Tuning a nanobody against a bacterial lipoyl-binding domain

The target was a lipoyl-binding domain-containing protein from Pseudomonas syringae, possibly just one domain of the full protein. Its site spanned several strands and loops, mixing hydrophobic and polar side chains.

Target sequence: MSLNAAGPASESAGPSEAVDPQAVLTPVAGSLHTWVVEDGESVSAGQVIAVVEAMKMETSVLAPCAGDVNITQPAGTYLEAGSLIGRIKTVN

Starting nanobody: QVQLQESGGGLVQAGGSLRLSCAASGNLDNIIFEGWYRQAPGKEREFVAGILGSGSTYYADSVKGRFTISRDNAKNTVYLQMNSLKPEDTAVYYCAVALRRPGSRYGFDKYWGQGTQVTVSS

Residues are numbered sequentially along each chain, without an antibody numbering scheme. All structures and binding effects here came from computation, not measurement.

The first variant was F108Y in the nanobody's CDR3, where phenylalanine lay along the target's W35, V36, V37 and E38. Predicted binding was weaker than for the starting design. The variant could not be placed reliably, perhaps because this close fit left no room for a hydroxyl.

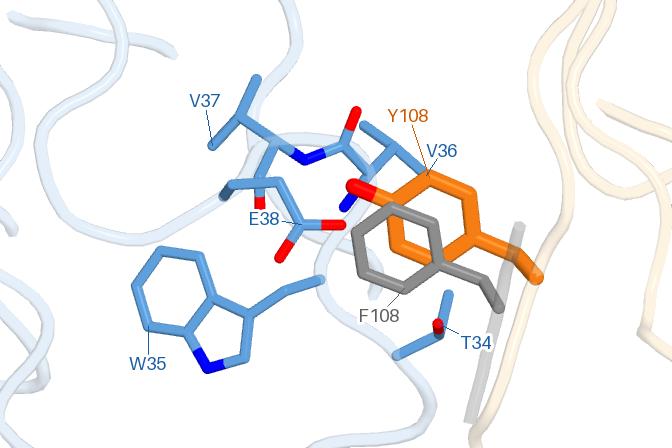
F108Y beside target residues T34 to E38, with the old side chain gray, the new one orange and the target blue. Each close-up shows one of several predicted models, with close polar atoms joined by dashes; the text follows the consensus of the predictions, so the two can differ.

Y106Q, also in CDR3, replaced a ring resting on the target's A75 and G76. It was predicted to diminish binding. No dependable binding mode emerged; a flexible, polar glutamine may cover such small residues poorly.

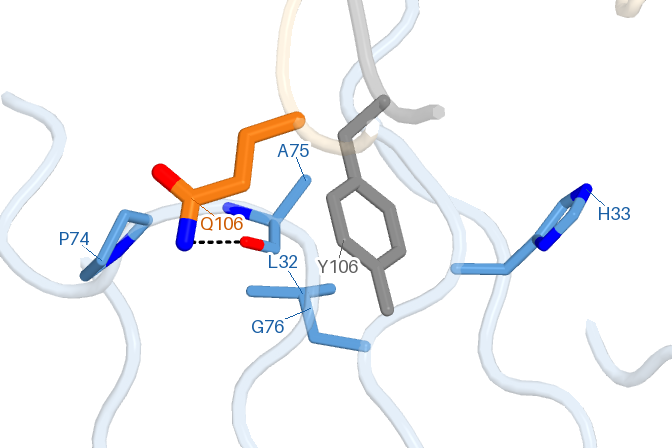
Y106Q near target H33, A75 and G76.

Y106I put a branched hydrophobic side chain over the same pair. Predicted binding again fell short of the start. Its placement was also uncertain, suggesting that hydrophobicity alone could not replace tyrosine.

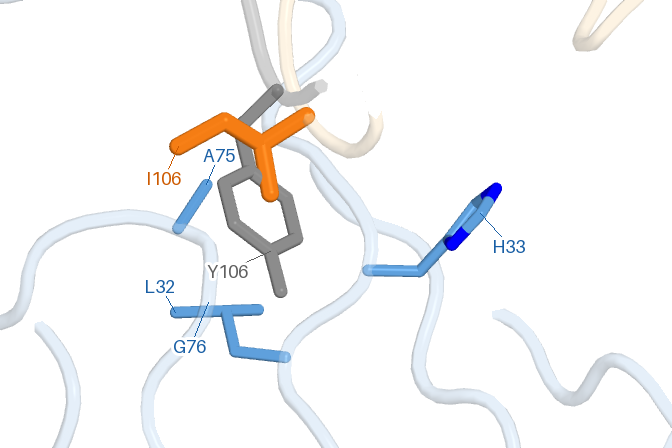
Y106I near target H33, A75 and G76.

In CDR1, I32F enlarged a residue touching the target's T34. This was predicted to diminish binding. The model settled on no convincing complex, possibly because the ring was too bulky.

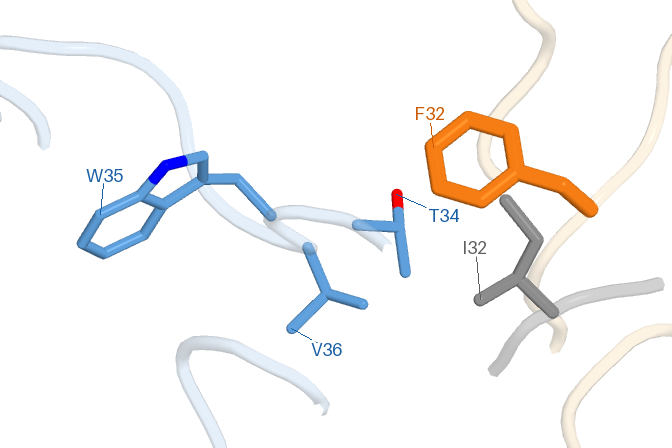
I32F beside target T34, W35 and V36.

Next door, F33I changed a ring lying against the target's V36 and V48. Predicted binding was stronger, and this variant became the running best. Isoleucine kept both contacts, and the nanobody's I32 now reached V36. A smaller aliphatic side chain probably nestled more easily against the two valines.

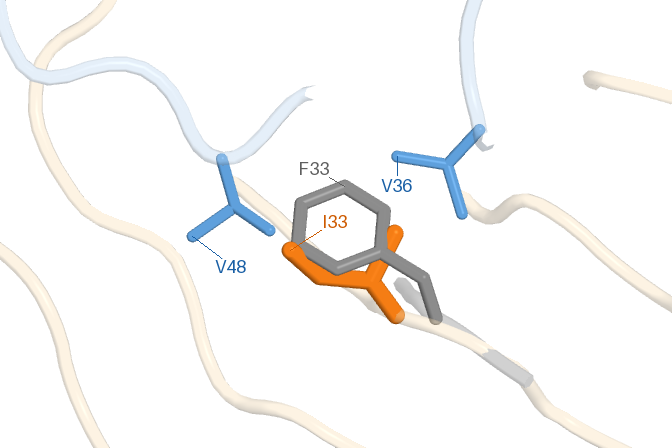
F33I with target V36 and V48.

Y58W altered a CDR2 tyrosine that touched the target's V48, S60 and L62 and hydrogen-bonded to S60. Against the running best, predicted binding was weaker. Tryptophan touched all three residues but lost the hydrogen bond, a plausible source of the cost.

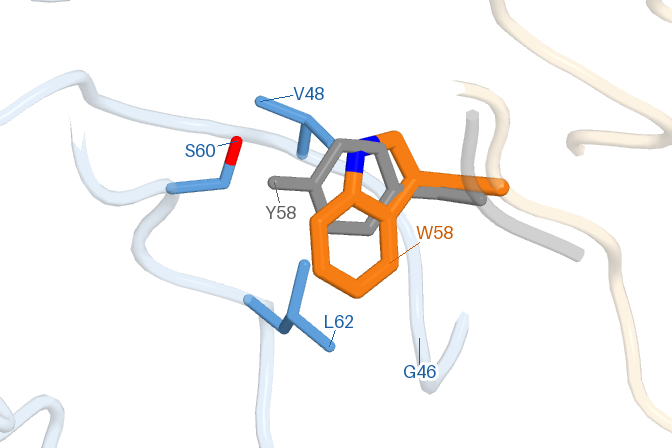
Y58W with target V48, S60 and L62.

The next variant paired I32Y, at a residue touching the target's V36, with Y58I, at the tyrosine bonded to S60. Together they were predicted to diminish binding sharply. The complex could not be modelled with confidence. Bulk at 32 or the missing polar group at 58 could have been responsible.

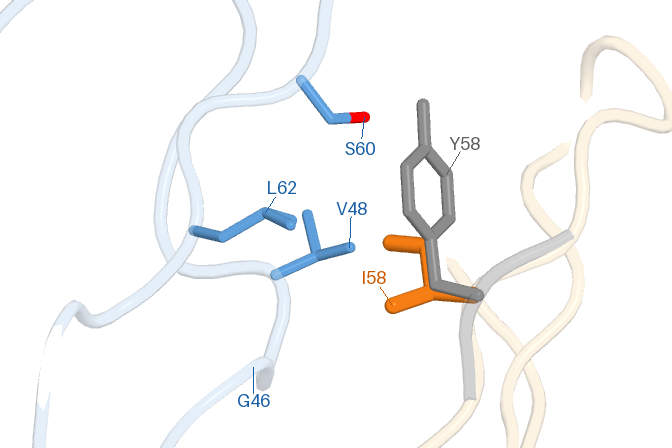
Y58I, laid onto the earlier design's pose, near target V48, S60 and L62.

L52Y enlarged a CDR2 leucine that only grazed the target's V48 and S60. Predicted binding was much weaker. No reliable arrangement was found, so a light contact may not have meant there was space for a ring.

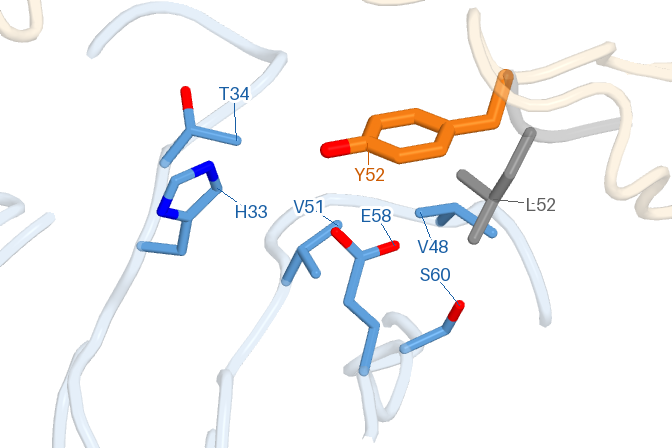
L52Y near target V48, V51, E58 and S60.

L52N and Y58Q then made amides of both that leucine and the tyrosine bonded to the target's S60. The pair was predicted to diminish binding. N52 took over the bond to S60, Q58 touched only V48 and L62, and the nanobody's R100 came to rest against the target's H33. Supplying the bond from another position apparently did not compensate for removing the leucine and tyrosine.

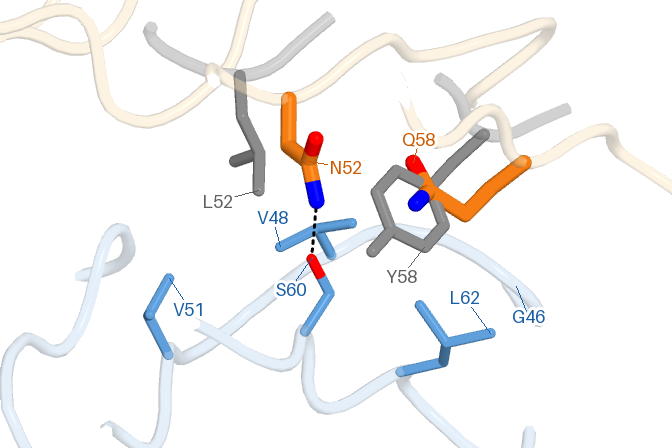
Y58Q and L52N near target V48, V51, S60 and L62.

I33L and Y58D came next, changing the isoleucine on the target's V36 and V48 and the tyrosine on V48, S60 and L62. They were predicted to boost binding greatly, and both entered the running best. L33 held the two valines, while D58 touched V48 and L62 and hydrogen-bonded to S60. Elsewhere, the nanobody's framework residues Y37 and F47 gained contacts with Q47 and V48, respectively, and its S54 bonded to the target's E58. A short aspartate may have let the surfaces draw closer while still satisfying S60, but the credit could not be divided between the substitutions.

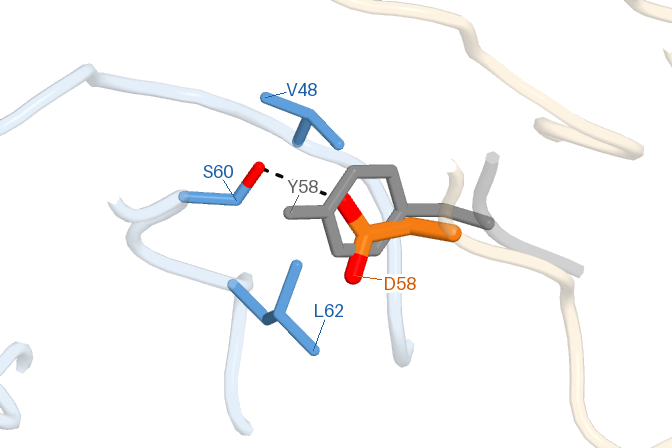
Y58D with target V48, S60 and L62.

R100Q shortened a CDR3 arginine that hydrogen-bonded to the target's H33 and T34. Predicted binding was weaker than for the new running best. Glutamine made no lasting contact, probably lacking arginine's reach.

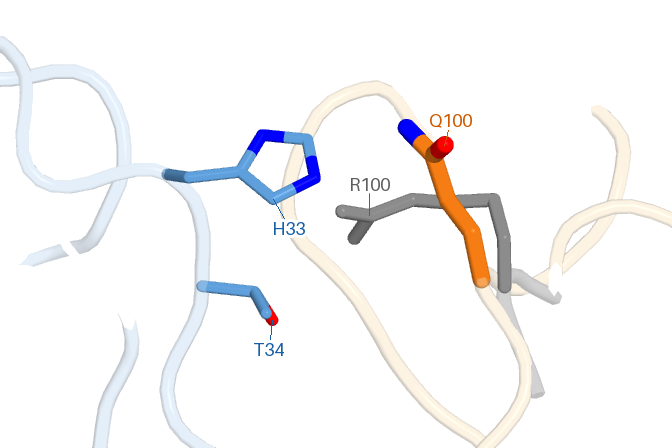
R100Q near target H33 and T34.

A98L expanded a CDR3 alanine touching the target's V36. It was predicted to diminish binding. Leucine still met V36, but the nanobody's K110 lost its hydrogen bond to that residue's backbone, and Y37 parted from the target's Q47. The longer side chain may have wedged the surfaces apart.

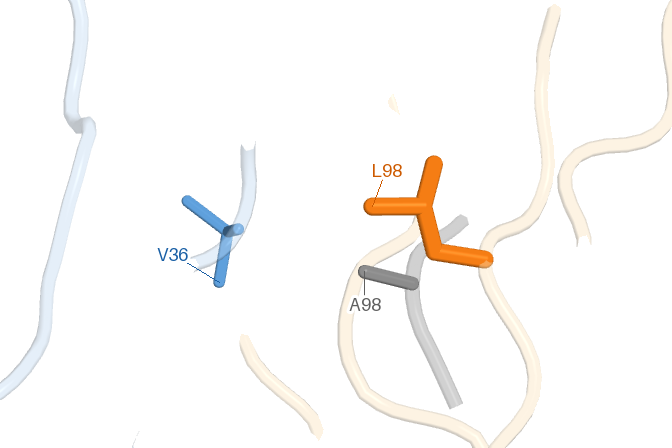
A98L beside target V36.

G53T changed a CDR2 glycine that brushed the target's E58. It came with Y106W, at the tyrosine covering A75 and G76, whose backbone now bonded to the target's T34. Predicted binding dropped steeply. T53 still only skimmed E58; W106 kept A75 and G76 and added H33, but lost the backbone bond. The nanobody's Y37 and S54 also lost their links to Q47 and E58. Either enlargement might have shifted the fit.

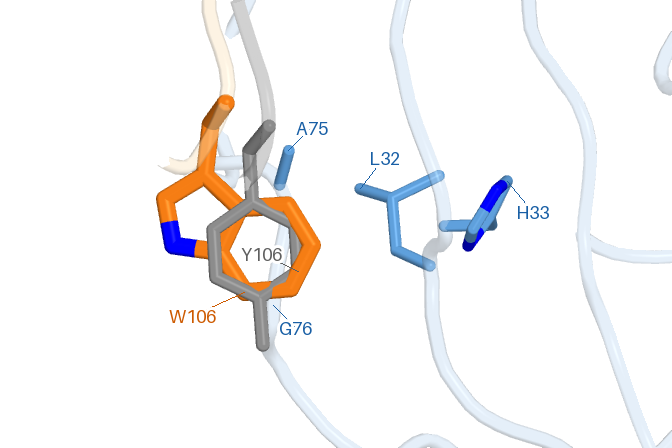
Y106W with target H33, A75 and G76.

K110P replaced a CDR3 lysine that bonded to the backbone of the target's V36 and formed a salt bridge with E41. Predicted binding was far weaker. The variant had no trustworthy placement. Proline can make neither interaction and may also have distorted the loop.

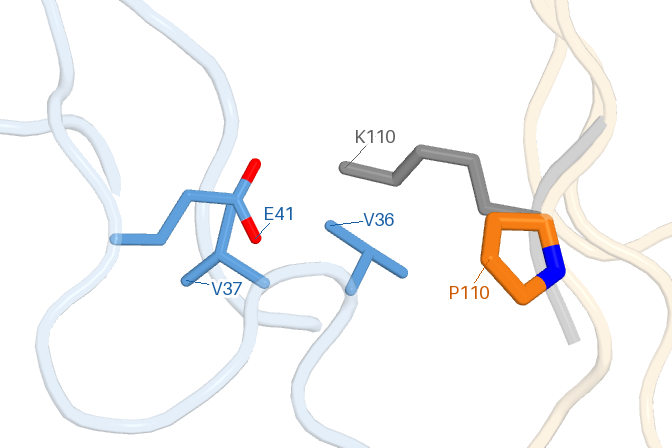
K110P, laid onto the earlier design's pose, near target V36, V37 and E41.

D58Y restored tyrosine where aspartate touched the target's V48 and L62 and bonded to S60, while F108I replaced the ring spanning W35 to E38. This combination was predicted to diminish binding severely. Y58 kept V48 and the S60 bond but missed L62, and I108 reached only V37 and E38. The nanobody's L33 and F47 lost V48, and its A98 lost V36. The hydrophobic core of the interface seemed to loosen, though neither substitution could be blamed alone.

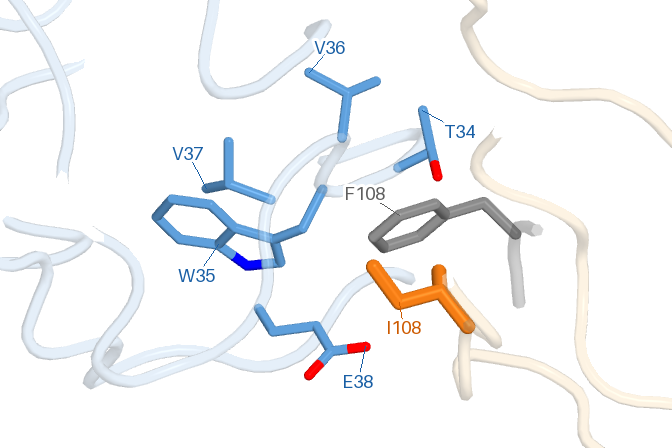
F108I beside target residues T34 to E38.

A98T put threonine in place of the alanine against the target's V36. Predicted binding was stronger, making this the running best. T98 kept that contact, while the nanobody's R100 lost its bond to the target's H33. The contacts did not explain the gain, though threonine may have filled a space too small for leucine.

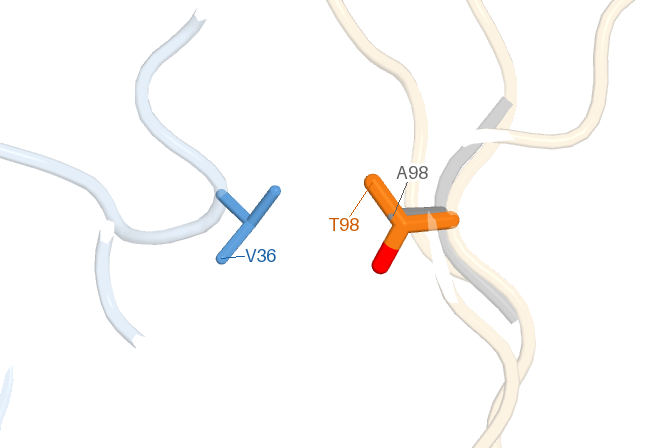
A98T beside target V36.

That variant was the best overall. It carried F33L, Y58D and A98T relative to the start, with a confidently modelled interface and much stronger predicted binding.

Final nanobody: QVQLQESGGGLVQAGGSLRLSCAASGNLDNIILEGWYRQAPGKEREFVAGILGSGSTDYADSVKGRFTISRDNAKNTVYLQMNSLKPEDTAVYYCAVTLRRPGSRYGFDKYWGQGTQVTVSS

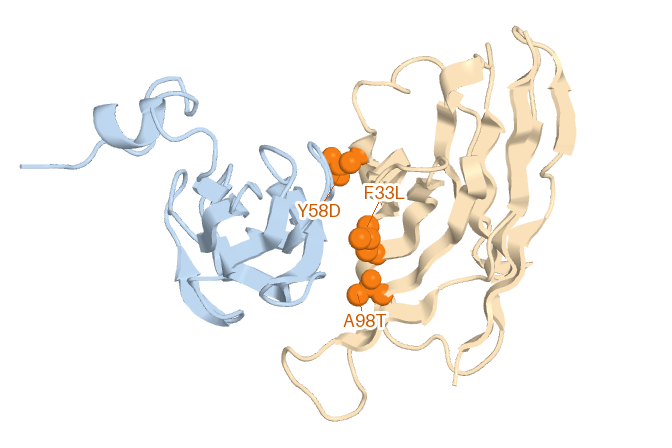
The whole final complex, with the target pale blue, the nanobody pale orange and the side chains that differ from the start as orange spheres.

The predictions favored compact side chains around the target's V36 and V48: aliphatic residues at nanobody positions 32 and 33, and threonine at 98. At 58 they favored a hydrogen bond to the target's S60, with aspartate doing best in the company of L33. Nearby, the nanobody's L52 and S54 met the target's V51 and E58, while its framework Y37 and F47 held the loop from S44 to V48.

In CDR3, the predictions favored keeping phenylalanine at 108 along the target's W35 to E38 and tyrosine at 106 over A75 and G76. They also favored long, basic side chains, with R100 reaching the target's T34 and K110 engaging E41 and the V36 backbone. The changes to avoid were rings at 32 or 52, leucine at 98, proline at 110, and substitutions at 58 that gave up its bond to S60.